# Side-chain recognition between a minibinder and a nuclease

The target is a nuclease, or possibly one domain of it.

Target sequence: MDEKQLEKKFREQVKKRGGLALKFVSPGFRGVPDRLVLTLGKIHFVELKAPGKKPSPIQLVAHQIFARFGFPVWIVDSPESLNTFLDQL

Starting minibinder: DIYEKIKEEAAKKDNIKDKLLAIIKIALENLEKDKKLSKEVKKEAKKLKKNAKKKSKKLGKGSINEEDAEFVKDIIRDIMHGAKLYELAANQ

In silico complex, binder last:
Amino acid sequence: MDEKQLEKKFREQVKKRGGLALKFVSPGFRGVPDRLVLTLGKIHFVELKAPGKKPSPIQLVAHQIFARFGFPVWIVDSPESLNTFLDQL
Amino acid sequence: DIYEKIKEEAAKKDNIKDKLLAIIKIALENLEKDKKLSKEVKKEAKKLKKNAKKKSKKLGKGSINEEDAEFVKDIIRDIMHGAKLYELAANQ
């Protein structure tokens, strides 16, 4: 499964579970997670990566800051990690 | 500590609006009051808190639609801009 297929499946499966999967950008803050998922009463941040790719050092620093301020970041880089994320929605 | 307080208070809320308001209060108020940070950083934290709270009060407590999701994004940007200011000040 390539990155585009994973991204499409991510969006479809979040919507199927009643959530909103949104692109996230924050000008001036490098490395922020690229997706925001909103479900009833829950906020999730997700970094989508192509299979075999890892977050960059800048992304890892940003994700740590997000987590410290109450916004843990999920890494979704495979069908398995996608299913793990979806199961806790 | 502040991060444990954030997790604890946010977990008590059953809706996104109240979760965001709890995070804003704990994170940005503590940043605003941090004596190790410059007056300029604390002034900016106060402005971010005011803006984030104003936007959060416009949300309902139910499901977030796509229009309200833009407010959620902006609120989180305000919160995390404050976090970035703290990180910049701490690294100088």

All structures and binding effects described here come from prediction rather than measurement.

Trial 1. The predicted affinity conferred by I16P/L20V/D34Q trails that of the baseline, the best design so far and at this point the starting sequence. In binder helix 2, Ile16 lies against the target's Leu38, Gly41, Lys42 and Ile43, and Leu20 against Ile43 and Phe71. Pro16 reaches only target Leu40, and Val20 only Gly41. The binder's loop residue Gln34 finds target Phe69, but its Tyr3 and Ile6 leave that ring. Shorter side chains appear to give up hydrophobic contact and let the binder shift. The starting design stays.

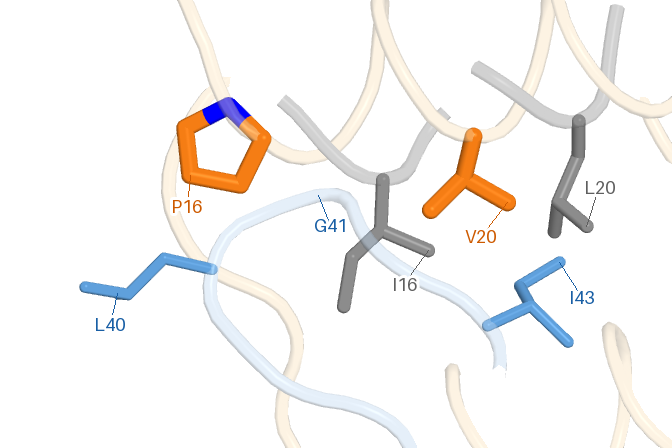
I16P and L20V near Leu40, Gly41 and Ile43, with the old binder laid onto the new pose, old side chains gray, new ones orange and target residues blue. Here and below, any dashes link polar atoms that lie close in one sampled model; the description keeps to bonds found in a majority of the models.

Trial 2. Owing to Y3W/K73V/I76W, the modelled complex weakens greatly. In binder helix 4, Lys73 normally rests on target Leu22 and Phe24 and hydrogen-bonds to the Lys23 backbone, while Ile76 meets Phe24, Phe45 and Phe71. Tyr3, in binder helix 1, touches target Arg68 and Phe69. The variant has no reliable placement, so its contacts cannot be read. Valine cannot supply lysine's hydrogen bond, and tryptophan may be too bulky at position 76.

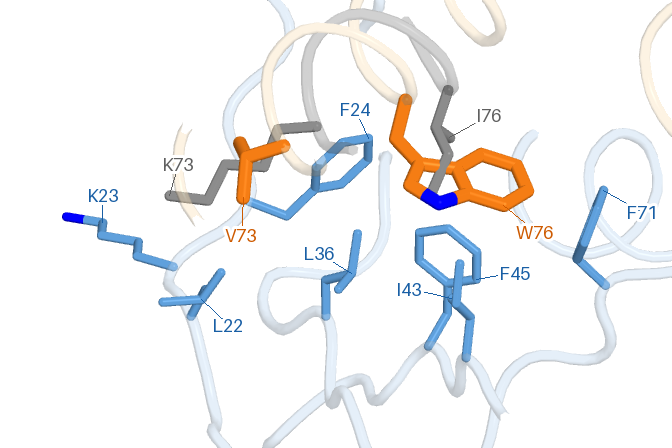
I76W and K73V with target Leu22, Lys23, Phe24, Phe45 and Phe71.

Trial 3. The computed affinity of the Y3F/A27M variant, set against the baseline, comes out far behind. Binder Tyr3 and Ala27, from helices 1 and 2, both touch target Phe69 before the change; afterward, the binder's position is uncertain. One mutation removes a hydroxyl and the other lengthens a small side chain. Crowding near Phe69 is plausible, but the two effects cannot be separated.

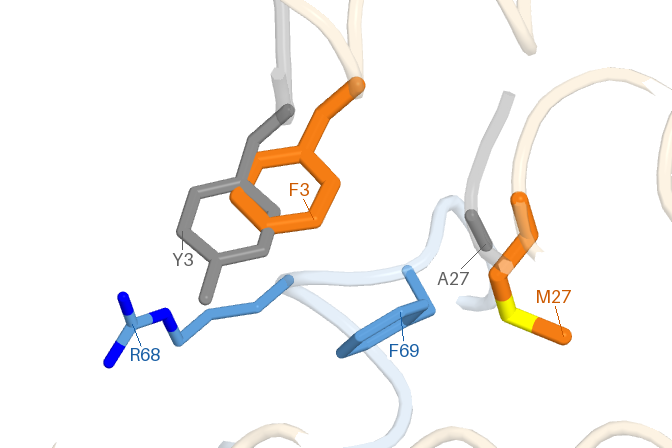
Y3F and A27M beside target Arg68 and Phe69.

Trial 4. With S56A/E87Y in place, the binder is predicted to outbind the baseline. Glu87, in binder helix 4, touches target Ile65 and forms a salt bridge with Arg68. Tyr87 keeps Ile65, hydrogen-bonds to Arg68 and adds Phe69. An aromatic ring with a polar tip seems to suit this partly hydrophobic, partly charged target helix. Position 56, in binder helix 3, makes no lasting target contact, though alanine could stabilize that helix and share the credit. Both mutations enter the baseline.

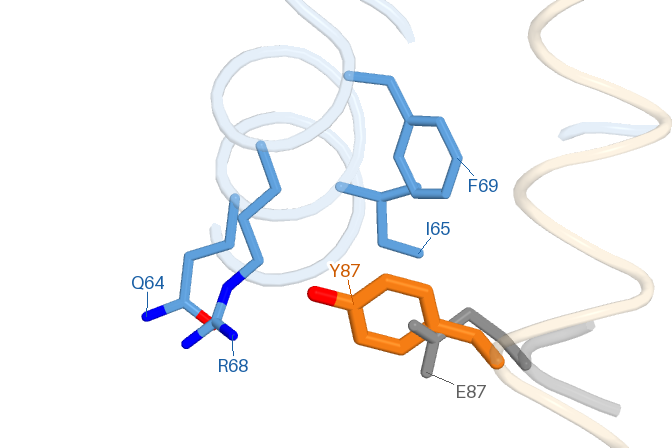
E87Y with target Gln64, Ile65, Arg68 and Phe69.

Trial 5. The affinity conferred by L20F/I76M is expected to trail the baseline's by a wide margin. Binder Phe20 retains target Ile43 but loses Phe71, whereas Met76 meets the same phenylalanines as Ile76. Binder Tyr87 gains target Val61, but Ile16 parts from Leu38 and Lys42, and Met80 from Phe69. Both substitutions are hydrophobic, which suggests a problem of shape that spreads to neighboring contacts.

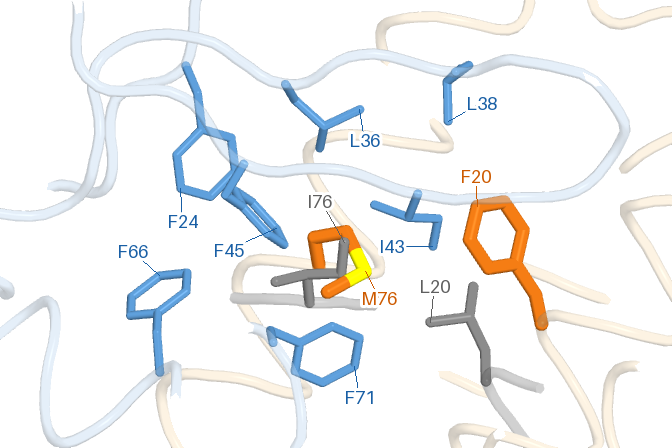
I76M and L20F among target Phe24, Ile43, Phe45 and Phe71.

Trial 6. Owing to I6M/I16F/Y87F, the predicted complex weakens sharply. Binder Met6 preserves the contact with target Phe69, but Phe16 misses Leu38. Phe87, lacking a hydroxyl, cannot hydrogen-bond to target Arg68 and also leaves Phe69, keeping only Ile65. Binder Leu20 loses target Ile43 and Phe71, and Ile64 loses Leu38. The ring at position 16 may hold helix 2 away from the target's strands, although losses occur at both ends of the interface.

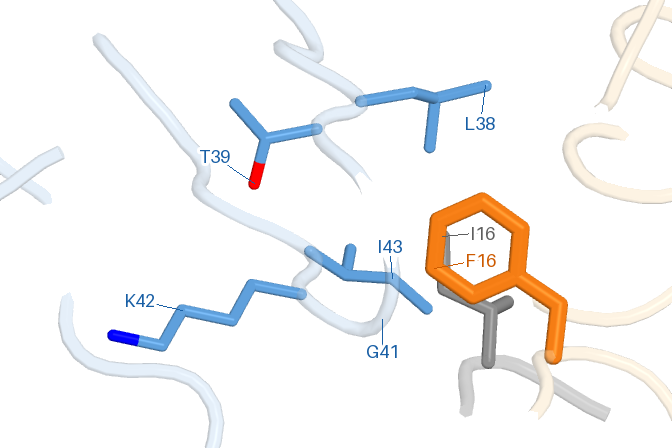
I16F beside target Leu38, Gly41, Lys42 and Ile43.

Trial 7. The modelled affinity of the I2F/A27G/K84Y variant, set against the baseline, comes out ahead. Binder Phe2 reaches target Phe69, which Ile2 does not steadily touch, while Gly27 nearly withdraws from it. In binder helix 4, Tyr84 keeps lysine's contact with target Phe29 but gives up its hydrogen bond to the Gly28 backbone. Binder Ile76 gains target Leu36, Ile79 gains Phe69, and Tyr87 trades Phe69 and its Arg68 hydrogen bond for Val61. Better hydrophobic packing probably outweighs the lost polar bonds, with no single mutation shown to be responsible. All three are carried forward.

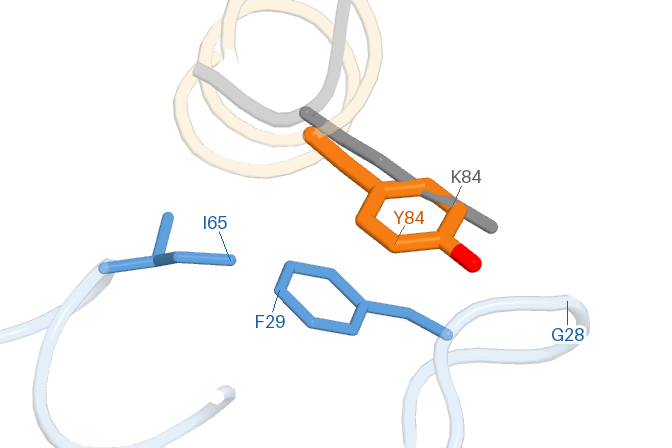
K84Y with target Gly28, Phe29 and Ile65.

Trial 8. With K57E/K73A/Y84M in place, the binder is predicted to underperform the baseline badly. Binder Ala73 still touches target Phe24 but loses Leu22 and the hydrogen bond to the Lys23 backbone. Met84 stays on target Phe29, and position 57 remains out of steady contact. Binder His81 forms new hydrogen bonds to target Ser26 and the Pro27 backbone, while Ile64, Ile79 and Tyr87 each lose packing. Removing the long stem and amine of Lys73 is a likely cost, and the baseline is unchanged.

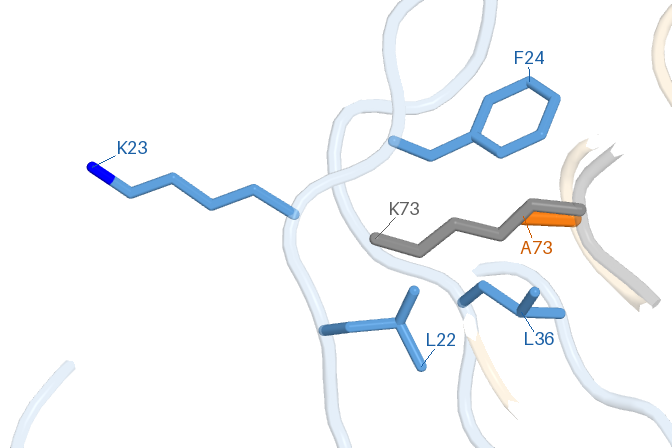
K73A with target Leu22, Lys23, Phe24 and Leu36.

Trial 9. The computed affinity conferred by D14K/S63P roughly equals that of the baseline. Both positions lie in binder loops. Residue 14 only grazes target Gly41 whichever charge it carries, and Pro63 settles against Leu40, which serine merely brushes. These peripheral contacts seem to matter little, and neither mutation is kept.

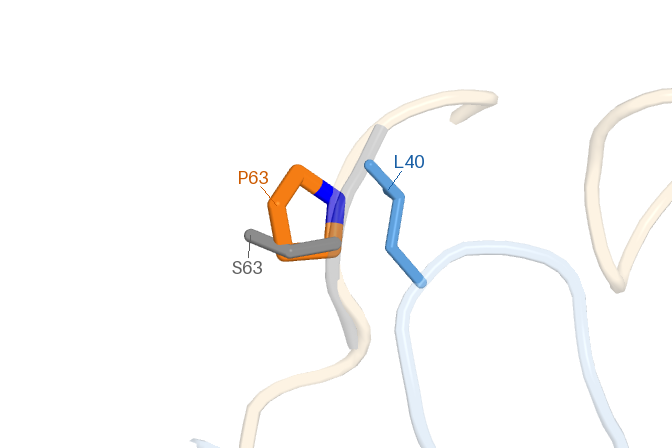
S63P next to target Leu40.

Trial 10. Owing to Y3K/M80E, the modelled complex becomes much weaker. Met80, in binder helix 4, sits among the target's Phe29, Ile65, Phe66, Phe69 and Phe71. Glutamate would have to shed water to enter this nonpolar site, and Lys3 would replace a ring with a positive charge near target Arg68. No dependable pose emerges, so both explanations rest on the baseline structure.

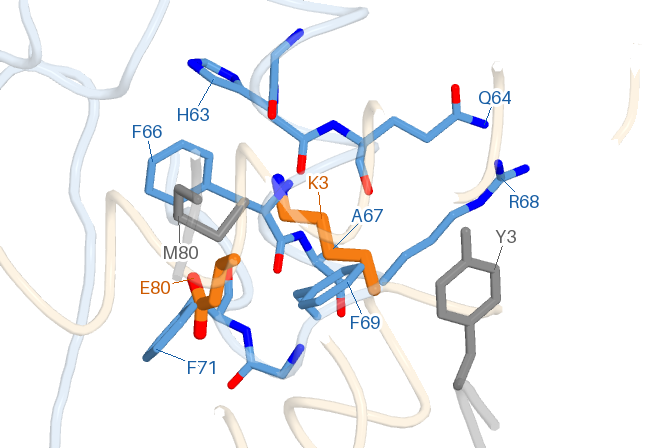
M80E and Y3K near target Phe66, Arg68, Phe69 and Phe71, with the variant laid onto the earlier design's pose.

Trial 11. The predicted affinity of the M80F/A83M variant, set against the baseline, falls well behind. Binder Phe80 keeps target Phe29, Phe66 and Phe71 and reaches Phe45, but loses Ile65 and Phe69. Met83 touches target Phe69, as alanine does. Despite scattered new contacts, binder Leu20 and Ile76 leave target Phe71, and Lys73 loses its hydrogen bond to the Lys23 backbone. The added bulk appears to unseat neighboring side chains.

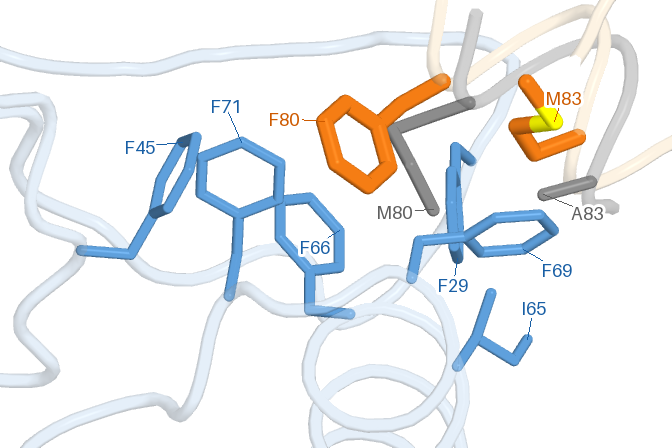
M80F and A83M among target Phe29, Phe45, Ile65, Phe66, Phe69 and Phe71.

Trial 12. With I23V/G27A/M80F in place, the binder is expected to underperform the baseline by far. In binder helix 2, Val23 keeps target Phe71 and Ala27 restores contact with Phe69. Phe80 this time loses target Phe29. Binder Leu20 and Ile76 again leave target Phe71, and Ile79 leaves Phe69. The repeated losses at Phe71 suggest that a rigid ring at position 80 fits less well than flexible methionine.

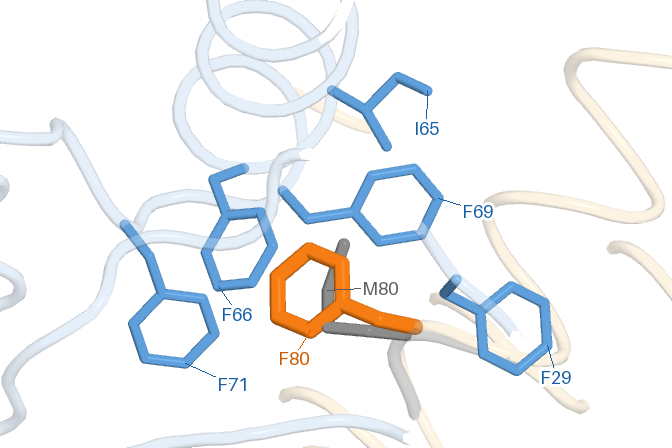
M80F with target Phe29, Ile65, Phe66, Phe69 and Phe71.

Trial 13. The modelled affinity conferred by I64V/I79S trails the baseline's substantially. Ile79, in binder helix 4, covers target Phe69 and Phe71, and the small, polar serine holds neither. In the binder's loop, Val64 loses target Leu38 and only skims Leu20. Binder Phe2 and Ile16 also lose contacts, while Lys7, Ile23 and Lys73 gain some. Uncovering the two aromatic rings is probably the larger penalty.

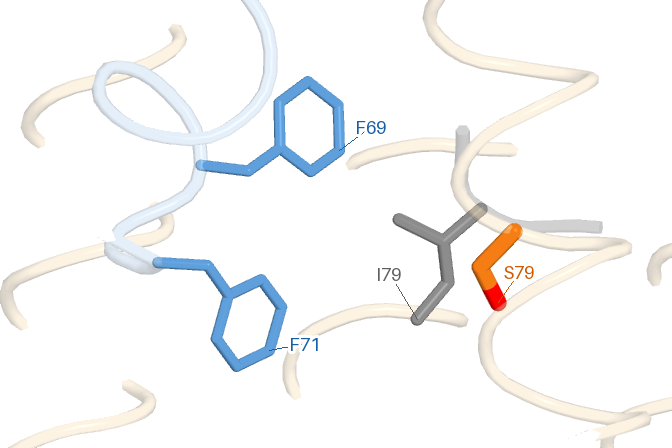
I79S beside target Phe69 and Phe71.

Trial 14. Owing to M80Q/Y84N, the computed complex weakens severely. Both binder positions normally touch target Phe29, and the variant cannot be placed with confidence. Glutamine is about as long as methionine but ends in an amide, and asparagine replaces a broad ring with a short polar group. Even uncharged polar side chains seem poorly matched to this hydrophobic surface.

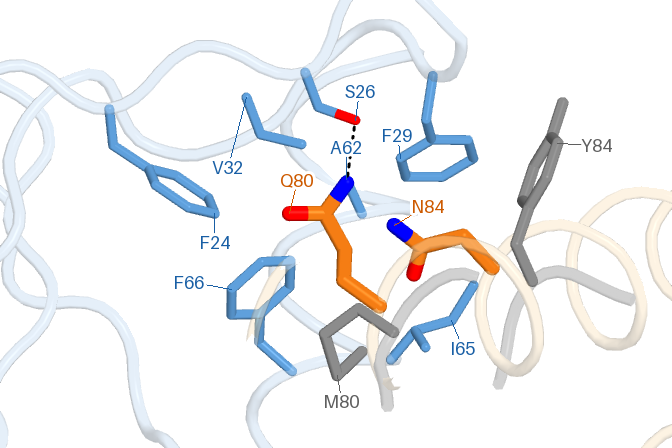
M80Q and Y84N near target Phe24, Phe29, Ile65 and Phe66.

Trial 15. The expected affinity of the N15Q/I76F variant, set against the baseline, comes out far behind. The binder's loop residue Asn15 scarcely reaches target Gly41, whereas Ile76 is surrounded by Phe24, Leu36, Phe45 and Phe71. The new pose is too uncertain to interpret. As with tryptophan earlier, an oversized side chain at position 76 is the more plausible cause.

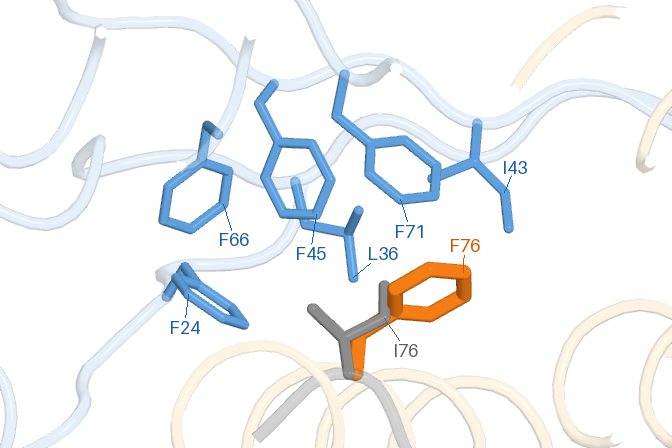
I76F among target Phe24, Leu36, Phe45 and Phe71.

Trial 16. With I64Q/I76V in place, the binder is predicted to roughly match the baseline. Binder Val76 loses target Leu36 but keeps Phe24, Phe45 and Phe71, and Gln64 only brushes Leu20 and Leu38. Binder Phe2, Ile16 and Leu20 lose some packing, while Ile23 and Leu28 gain target Phe69 and Ala69 gains Leu22. Position 76 apparently accepts a smaller branched side chain, and position 64 need not be hydrophobic. The baseline is retained.

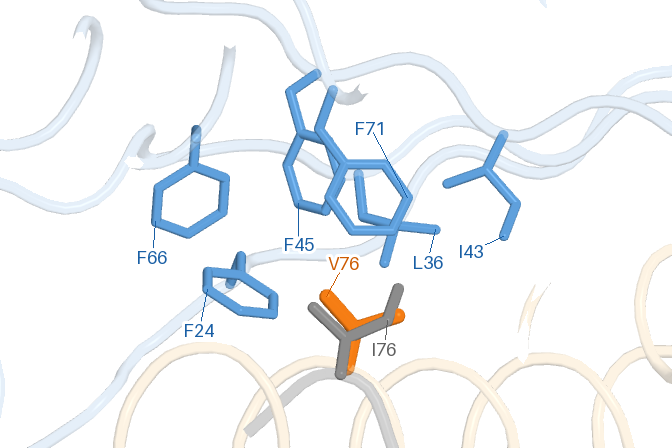
I76V among target Phe24, Leu36, Phe45 and Phe71.

Trial 17. The predicted affinity conferred by I64L/M80R/Y84W lies far below that of the baseline. No credible pose shows what becomes of binder position 64 at target Leu38, or of position 84 at Phe29. Arginine at binder position 80 would put a large charged group into the phenylalanine cluster, a likely liability, although the bulkier Trp84 may contribute.

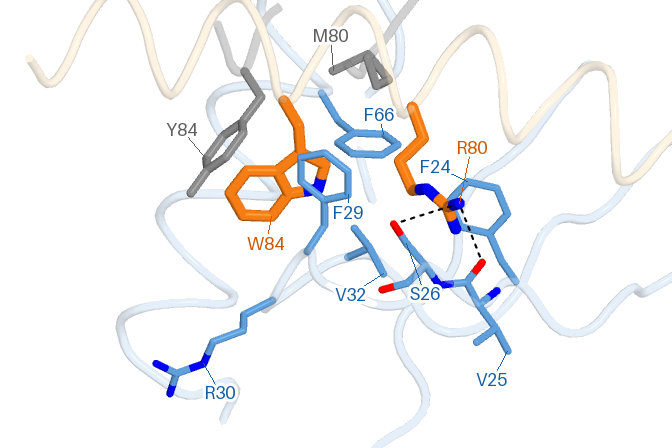
M80R and Y84W near target Phe24, Phe29, Arg30 and Phe66.

Trial 18. Owing to N15L/M80Y/A83Y, the modelled complex weakens markedly. Binder Asn15 is peripheral, but Met80 and Ala83 lie a helical turn apart and both touch target Phe69. Tyrosines there would add considerable bulk and might bury a hydroxyl without a partner. The variant's placement is unresolved, so crowding remains an inference, and the baseline stands.

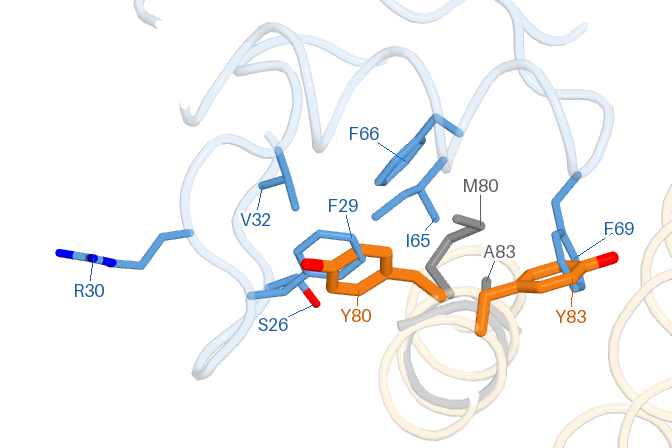
M80Y and A83Y near target Phe29, Ile65, Phe66 and Phe69, with the variant laid onto the earlier design's pose.

The best design is that of trial 7, carrying I2F/A27G/S56A/K84Y/E87Y. It is predicted to bind far better than the starting design, and its interface is modelled with confidence.

Final minibinder: DFYEKIKEEAAKKDNIKDKLLAIIKIGLENLEKDKKLSKEVKKEAKKLKKNAKKKAKKLGKGSINEEDAEFVKDIIRDIMHGAYLYYLAANQ

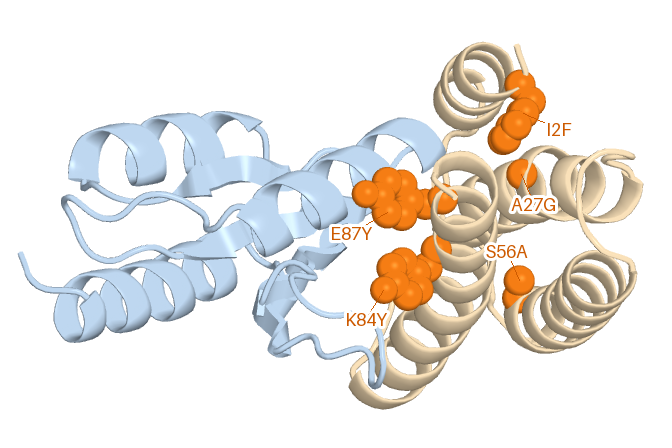
The whole final complex, with the target pale blue, the binder pale orange and the side chains that differ from the start as orange spheres.

The predictions favor closely fitted hydrophobic side chains against the target's phenylalanine cluster, presented mainly by binder helix 4. They favor flexible methionine at position 80, a compact branched residue such as isoleucine or valine at 76, isoleucine at 79 and alanine at 83. From binder helix 2, Ile16, Leu20 and Ile23 cover the stretch formed by target Leu38, Ile43 and Phe71.

Around this center, the favored design carries aromatic rings: Phe2 and Tyr3 at target Phe69, Tyr84 at Phe29, and Tyr87 at Val61 and Ile65. Binder position 27 stays small. The long side chains of binder Lys73 and Arg77 lie on target Phe24 and hydrogen-bond to the backbone on either side of it.

The predictions disfavor polar, charged or aromatic replacements for binder Met80, large rings at 76, a small polar residue at 79, shortening Lys73, and reshaping Ile16 or Leu20. Because every trial combines mutations, these preferences are inferred, and they are firmest at positions 76 and 80, where several variants point the same way.